A nanobody against the nitrogen regulatory protein P-II

The starting design was a 123-residue nanobody (VHH), set against helices and neighbouring loops of the nitrogen regulatory protein P-II from an unclassified Anderseniella. All structures and binding effects described here were computed, and none was measured. Residues are numbered sequentially along each chain, not by an antibody scheme.

Target sequence: MKTHKKKRIEIMIEAAALHRIIEILDRFGVTGYTVLPALAGRGMSGDWQRDDVFGDTARIVSVVCITDPSREESVLLATKGIVERYIGIVSVCDVEVLRSEHF

Starting design: QVQLVETGGGLVQAGGSLRLSCAASGSTSGIANMGWFRQAPGKEREFVATILVSDDETYYADSVKGRFTISRDNGKNMVYLQMHSLKPEDTAIYYCAANARSTSGFGDGPNYWGQGTQVTVSS

Co-folded model of the target and the binder:
């Protein structure tokens, strides 16, 4: 069974920032992403004010994409400013996928 | 298919400058971004800079920010890397890369690489 090495980028962020994140991914040609709603959680942004996070995780979404390693760092750099302005976090991990065409 | 050819590499003294060029040919209309990566002997390839075709927005690795500038020609098939204040640790093979927009599915489009051009910075 053949697998291909890619990067899985997950952007957990306030729903208000979703449009901006999607716009960046579209401009990079990374159009294979999935948006997932959060059901519950607790503050993860560190130095944010307590009043900006009320524990209503319906206001947090996760944007997930799997992309070629050559796009990883530039996508992360492009999203950094938005992630820093909103309550959010970006994580990256190495993955193997069964279909690499169009990743 | 897209072909990428790098030129402009060479030997330069520390503190010096060099400009790399990358010519893209073939089916280039789907390219979303172009950029540069480098690989020093015994190290993994690392990102240097990228430029978006749509609006020329640029992104740089921290190690080169302020010293390197990526740009595109009005002809849109040429990408340049202007390197200033070069250091011995910039010594590497520099690769031009292009990433195409996805046409369908859940992933990126195709990725293309040049053959590389050697940059050597002597002290």
């Amino acid at each position: 069974m053949k697998t291909h090495k890619k990067k899985r980028i997950e952007i957990m962020i306030e729903a208000a920032a979703l449009h901006r994140i999607i716009e960046i991914l579209d401009r990079f040609g990374v159009t294979g992403y999935t948006v997932l709603p959060a059901l519950a959680g607790r503050g993860m942004s560190g130095d944010w004010q307590r009043d900006d996070v009320f524990g209503d995780t319906a206001r947090i979404v996760s944007v997930v994409c799997i992309t070629d390693p050559s796009r990883e760092e530039s996508v992360l750099l492009a999203t950094k400013g938005i992630v820093e302005r909103y309550i959010g976090i970006v994580s990256v991990c190495d993955v193997e996928v069964l279909r690499s065409e169009h990743f | 298919q897209v072909q990428l050819v790098e030129t402009g590499g060479g030997l330069v003294q520390a503190g010096g400058s060099l400009r790399l060029s990358c010519a893209a040919s073939g089916s280039t209309s789907g390219i979303a971004n172009m950029g540069w990566f480098r690989q020093a002997p015994g190290k993994e390839r690392e990102f240097v800079a990228t430029i978006l075709v749509s609006d020329d927005e640029t992104y740089y690795a921290d190690s080169v920010k302020g010293r390197f500038t990526i740009s595109r020609d009005n002809g849109k098939n040429m990408v340049y890397l202007q390197m200033h204040s070069l250091k011995p640790e910039d010594t590497a093979i520099y690769y031009c890369a292009a990433n195409a927009r996805s046409t369908s599915g859940f992933g990126d489009g195709p990725n293309y690489w040049g053959q590389g051009t050697q940059v050597t910075v002597s002290s």

The binder's framework residues F37, F47 and W113 covered the target helix bearing S70, E73, S74 and L77. In CDR2, T50 met target S74, L52 lay against target R27 and F28, and Y59 reached target F28, L77 and A78, while D55 and E57 formed salt bridges with target R27. CDR3 ran from target G29 and R71 to T67, D68, H102 and F103, making hydrogen bonds through both its side chains and its backbone. A script chose the substitutions, and each step was built on the best design so far, the current lead, and compared with it.

Step 1. With R101→Y in CDR3, predicted binding was essentially unchanged. The arginine had rested against target G29, and the tyrosine did the same. Glycine has no side chain, so a neighbour can lie close to its backbone, and either an arginine's long stem or an aromatic ring could plausibly cover that spot. The positive charge seemed dispensable here. The starting design remained the current lead.

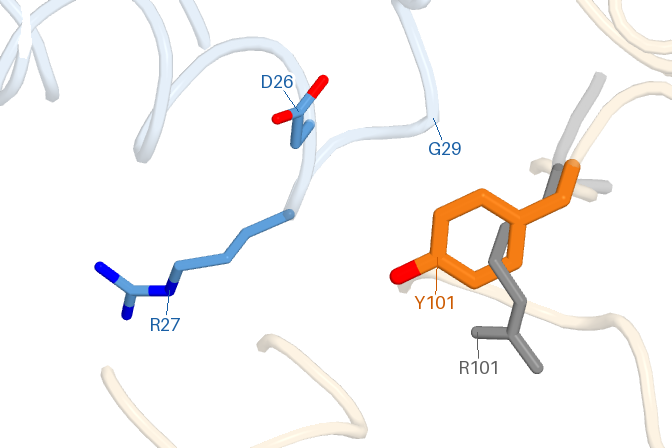
R101→Y near target D26, R27 and G29, with the old side chain in gray, the new one in orange and target residues in blue. Each close-up shows one of several predicted models, with close polar atoms joined by dashes; the text counts only contacts that most of the models share.

Step 2. The CDR2 substitution Y59→H came out far behind in the prediction. Tyrosine had spanned target F28, L77 and A78, a hydrophobic patch shared between helices; with histidine, the model could no longer place the binder reliably. The smaller, more polar imidazole probably covered this patch less well than the phenol ring. Y59 was kept.

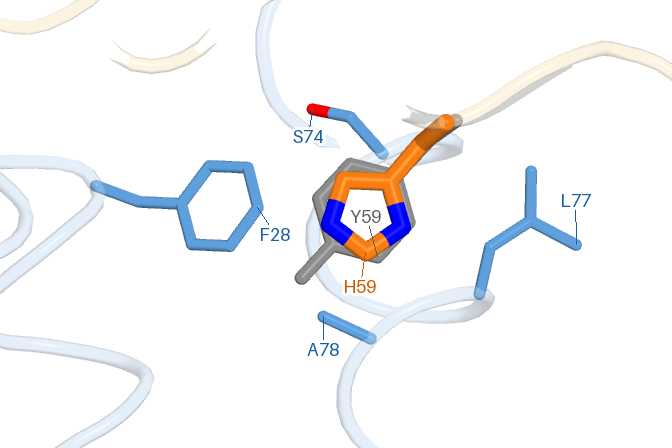
Y59→H beside target F28, S74, L77 and A78.

Step 3. F106→W, in CDR3, improved predicted binding. Phenylalanine had only grazed target G32, H102 and F103, whereas tryptophan settled against target G32. Nearby, the backbone of binder G107 gained a hydrogen bond to target T31. The broad indole may have suited the exposed backbone at the glycine and helped to seat this part of the loop. The variant became the current lead.

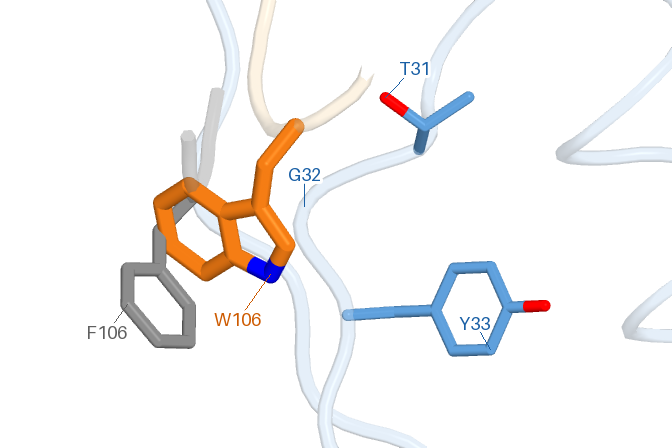
F106→W near target T31, G32 and Y33, with the old binder laid onto the new pose.

Step 4. N33→F in CDR1 was combined with N99→H and R101→H in CDR3, and the resulting design was more likely to bind, by the model. Binder N33 had scarcely reached target F28, but the phenylalanine lay against target F28, R71 and S74, adding nonpolar surface between the helices. At position 99, asparagine's hydrogen bond to target S70 gave way to a histidine nestled against target S70 and R71. At 101, histidine still covered target G29 but lacked the hydrogen bond that arginine had made to the backbone of target D26 in the preceding lead.

Elsewhere, the backbone of binder P110 gained a hydrogen bond to target R71, and binder F47 lost touch with target S74. Closer packing may have outweighed the lost hydrogen bonds, although the gain could not be assigned to any one substitution. All three were carried forward in the new lead.

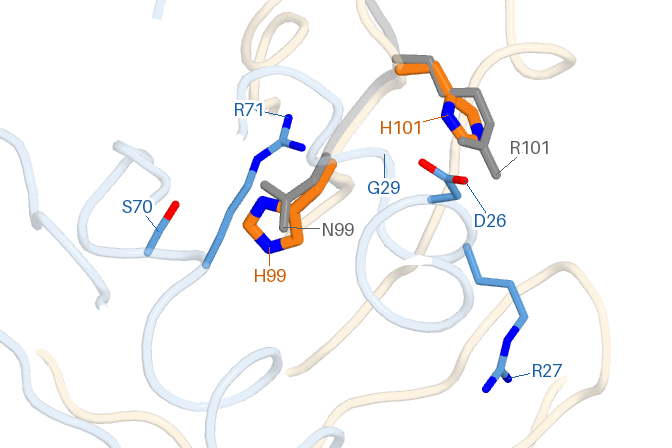
R101→H and N99→H with target D26, R27, G29, S70 and R71.

Step 5. Predicted binding was reduced by N111→R, near the end of CDR3. Asparagine had hydrogen-bonded to target D68 and R71. Arginine lay along target D68 and formed a salt bridge with it, and binder H99 gained a hydrogen bond to target S70. However, position 111 no longer bonded to target R71, nor did the backbone of binder P110, and binder F33 lost contact with target S74. A long cation beside the target's own arginine probably disturbed a network that the short, neutral amide had fitted. N111 stayed.

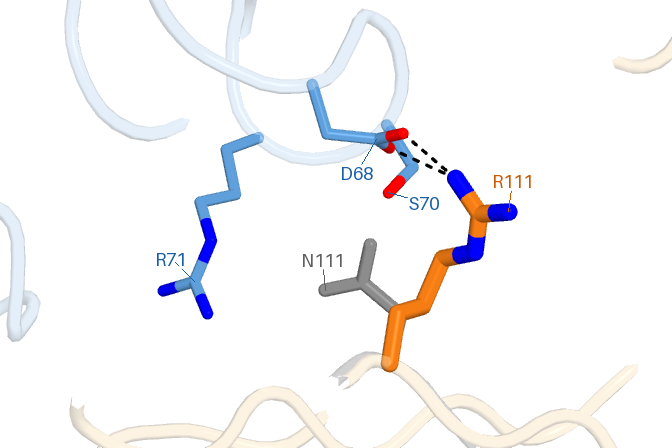
N111→R beside target D68, S70 and R71.

Step 6. H99→L in CDR3 made the design far less likely to bind, by the model. Histidine had fitted against target S70 and R71, and the leucine variant had no dependable binding pose. Both asparagine and histidine, the residues accommodated here earlier, have flat, polar ends. A branched hydrocarbon may have been a poor match for the neighbouring hydroxyl and guanidinium groups. The current lead was unchanged.

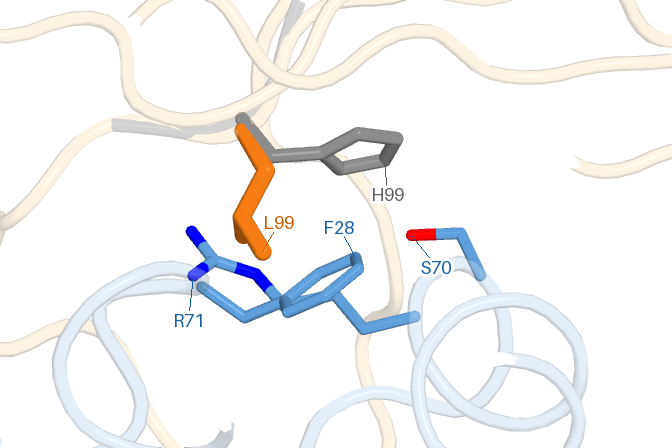
H99→L near target F28, S70 and R71, with the variant laid onto the earlier design's pose.

Step 7. After W106→Q in CDR3, predicted binding fell sharply. The indole had covered target G32, but with glutamine the position of the whole binder became uncertain. Since phenylalanine and tryptophan had both been accommodated, the likely deficit was a rigid aromatic face, which a flexible amide side chain could not supply. The substitution was discarded.

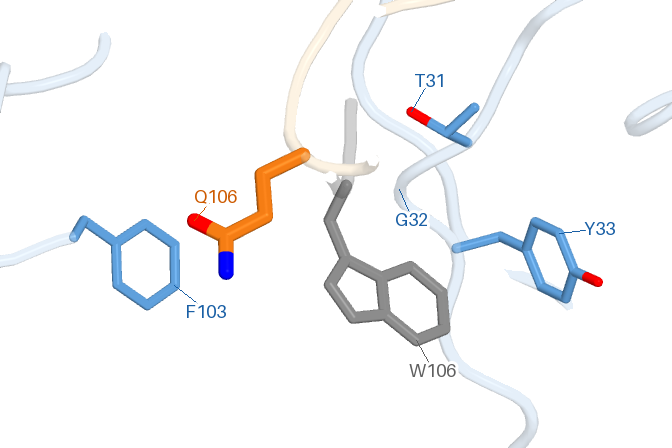
W106→Q near target T31, G32, Y33 and F103.

Step 8. The neighbouring CDR3 substitution G107→H also finished far behind in the prediction. Glycine had hydrogen-bonded to target T31 through its backbone, and no convincing complex emerged with histidine. Glycine permits close approach and backbone angles that other residues adopt poorly, so the added ring may have crowded the target or reshaped the loop. G107 was retained.

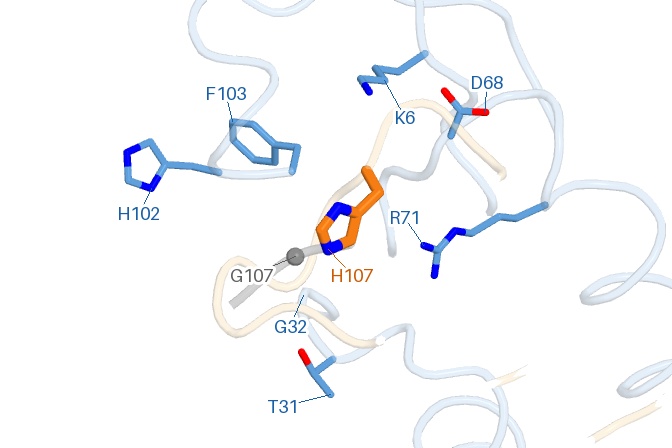
G107→H among target residues including T31, G32, D68, R71, H102 and F103, with the variant laid onto the earlier design's pose.

Step 9. L52→T in CDR2, together with H99→E and S104→N in CDR3, greatly reduced predicted binding. In the current lead, L52 lay against target R27 and F28, H99 against target S70 and R71, and S104 had no persistent contact. The variant could not be positioned with confidence. Threonine offered less hydrophobic surface, and glutamate replaced a ring with a charge near both target R71 and the binder's acidic D108, but the cause could not be isolated. None of the three was kept.

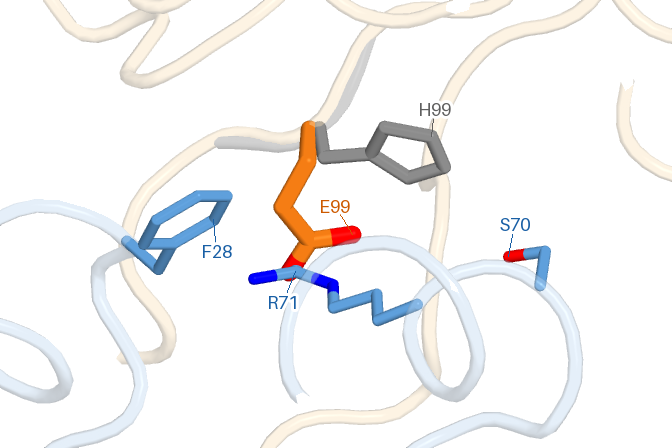
H99→E near target F28, S70 and R71, with the variant laid onto the earlier design's pose.

Step 10. With D108→L in CDR3, the design was much less likely to bind, by the model. The aspartate had formed a salt bridge with target R71 and hydrogen bonds to target T67 and the backbone of target D68, while fitting against target T67, R71 and F103. The leucine variant yielded no reliable pose. Although similar in branching, leucine could make none of these polar interactions and would probably have left their partners unsatisfied. D108 stayed.

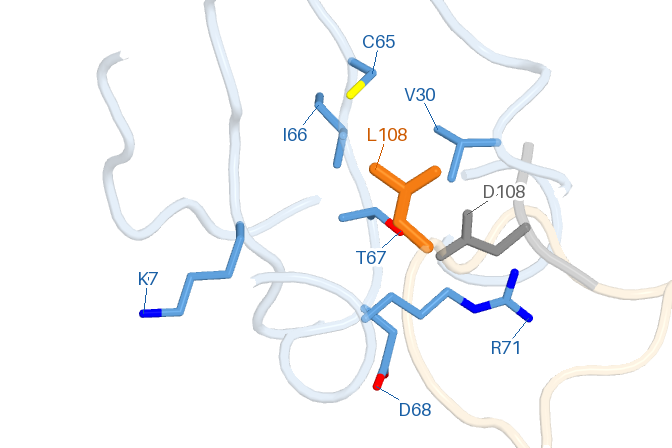
D108→L among target residues including I66, T67, D68 and R71, with the variant laid onto the earlier design's pose.

Step 11. H99→S in CDR3 brought a large drop in predicted binding. In place of the histidine's snug fit against target S70 and R71, there was no well-defined complex. Serine is polar but short, so, taken with the leucine result, this suggested that the position needed both polarity and enough size to fill the space. H99 remained in the current lead.

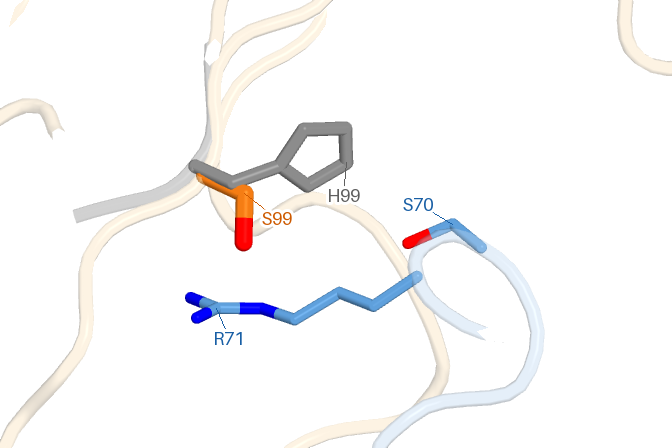
H99→S near target S70 and R71, with the variant laid onto the earlier design's pose.

Step 12. The CDR3 substitution D108→N came out far behind in the prediction. The model found no trustworthy arrangement to replace aspartate's network with target T67, D68 and R71. Asparagine has nearly the same shape and can still form hydrogen bonds, but it lacks the charge and exchanges an acceptor oxygen for a donor group. Together with step 10, this pointed to a need for the carboxylate itself. The aspartate was again retained.

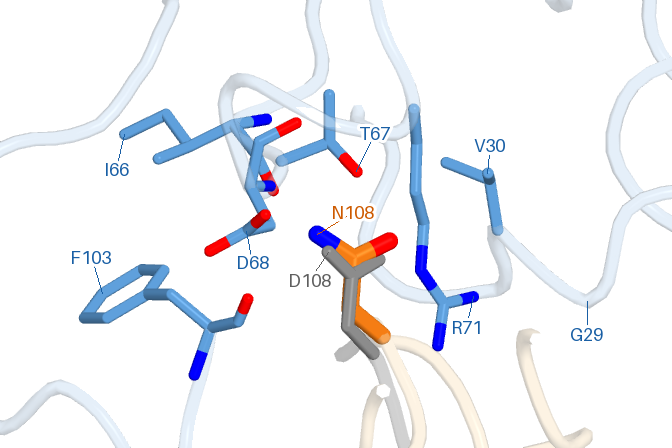
D108→N among target residues including T67, D68, R71 and F103, with the variant laid onto the earlier design's pose.

Step 13. Predicted binding improved with W106→Y in CDR3. Tryptophan had rested on target G32, whereas tyrosine only brushed target T31, G32 and H102, so these contacts did not explain the gain. The result was consistent with a preference for an aromatic ring, but showed that the largest ring was not necessarily the most favoured. This variant became the current lead.

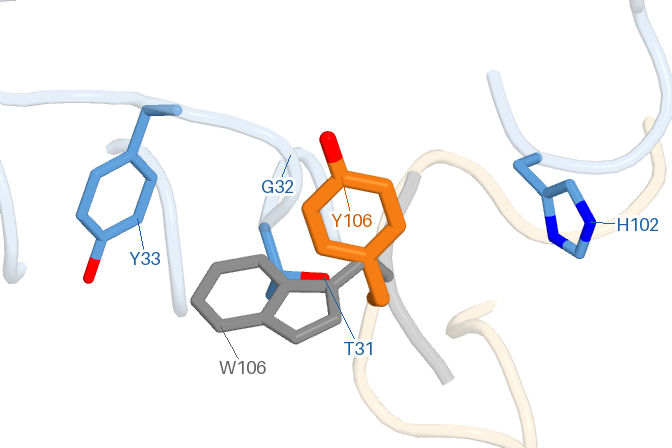
W106→Y near target T31, G32, Y33 and H102.

Step 14. G105→Y in CDR3 left the design far less likely to bind, by the model. The glycine backbone had hydrogen-bonded to target T31; tyrosine lost that bond and merely skimmed target T31 and G32. Binder G107 also lost its backbone hydrogen bond to target T31, while binder S102 gained a backbone-to-backbone bond with target G29. The loop appeared to have shifted into a less favourable arrangement once it carried a side chain here. G105 was kept.

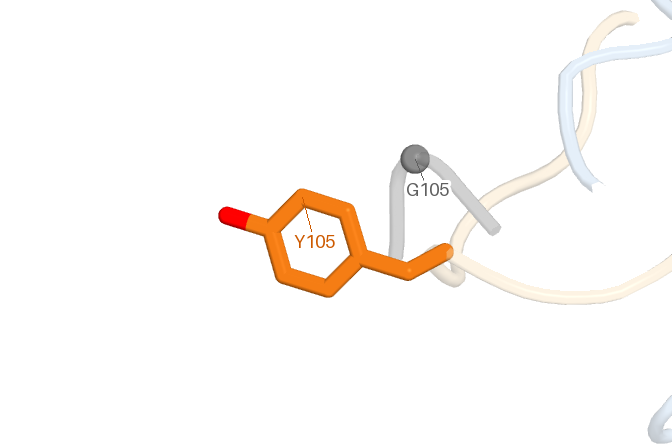
G105→Y, with the old binder laid onto the new pose and no target residue close enough to be drawn.

Step 15. T50→Q in CDR2 reduced predicted binding by a wide margin. Threonine had sat against target S74. Glutamine kept that contact, added a hydrogen bond to the same serine and reached target F28, so the contacts alone did not account for the loss. A longer polar side chain may have been costly to bury where binder F33 and Y59 already converged on target F28. T50 stayed.

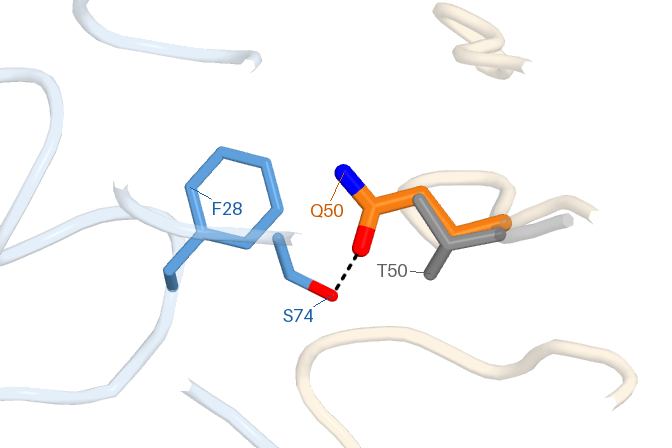
T50→Q beside target F28 and S74.

Step 16. For G105→S in CDR3, predicted binding was again greatly reduced. Glycine's backbone had been bonded to target T31, and with serine the model settled on no reliable pose. Because a small side chain fared badly as well as a large one, the loop probably depended on glycine's conformational freedom or its complete lack of a side chain. The current lead stood.

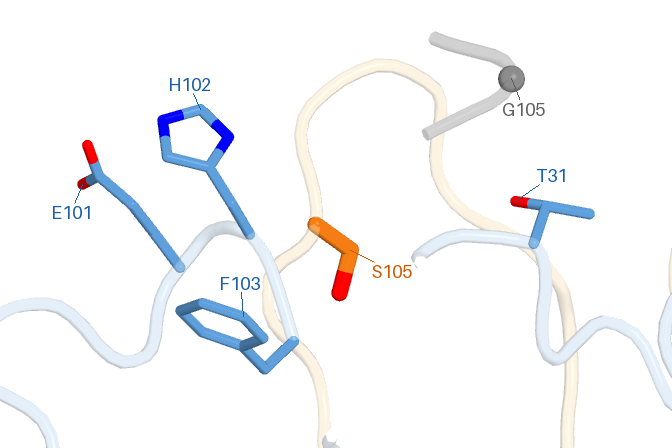
G105→S near target T31, E101, H102 and F103, with the variant laid onto the earlier design's pose.

Step 17. F33→P in CDR1, combined with H101→R and Y106→F in CDR3, came out far behind in the prediction. Binder F33 had covered target F28, R71 and S74, H101 had lain against target G29, and Y106 had lightly touched target T31, G32 and H102. The variant's placement was uncertain. R101 and F106 had both been accommodated in the starting design, which made the proline a plausible suspect, since it removed an aromatic ring and constrained the backbone. The combination could not establish this, and none of its substitutions was adopted.

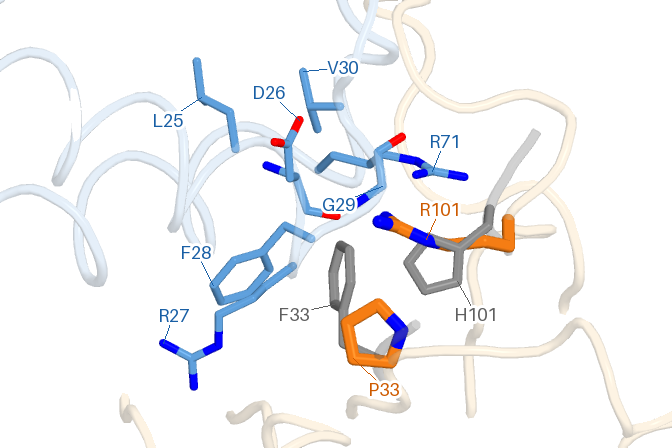
F33→P and H101→R near target residues including D26, R27, F28, G29 and R71, with the variant laid onto the earlier design's pose.

The best design overall was the lead from step 13, which differed from the start by N33→F, N99→H, R101→H and F106→Y. It came out far ahead of the starting design in the prediction, and its modelled interface was of moderate confidence.

Final design: QVQLVETGGGLVQAGGSLRLSCAASGSTSGIAFMGWFRQAPGKEREFVATILVSDDETYYADSVKGRFTISRDNGKNMVYLQMHSLKPEDTAIYYCAAHAHSTSGYGDGPNYWGQGTQVTVSS

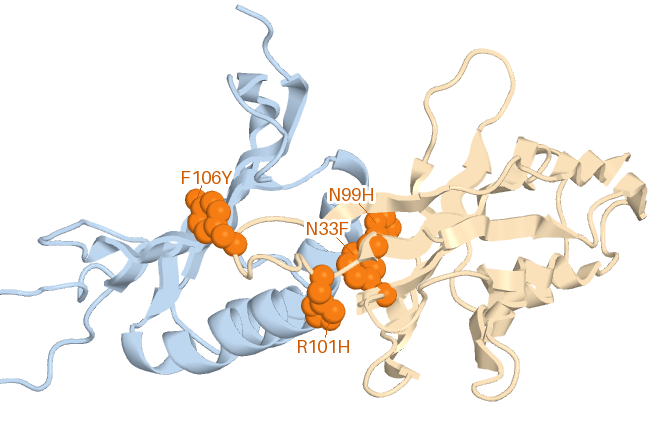
The whole final complex, with the target in pale blue, the binder in pale orange and the side chains that differ from the start as orange spheres.

For this target, the predictions favoured a hydrophobic cover over the helices joined to a precise polar network around R71. Target F28, L77 and A78 were best served by tyrosine at binder position 59, with L52 and F33 also against target F28, although F33 was never tested alone. A compact threonine at binder position 50 suited target S74. The framework aromatics and the salt bridges from binder D55 and E57 to target R27 were present in both the starting and final designs but went untested.

Around target T67, D68, S70 and R71, the predictions favoured a carboxylate at binder position 108, a neutral amide at 111 and a flat, polar side chain of adequate size at 99, histidine in the best design. Beside target T31 and G32, they favoured glycines at binder positions 105 and 107 flanking an aromatic residue, preferably tyrosine, while position 101 was more tolerant. They argued against giving those glycines side chains, neutralising D108, shrinking Y59, placing leucine or serine at 99, or lengthening residues 50 and 111 for the sake of an added hydrogen bond or salt bridge.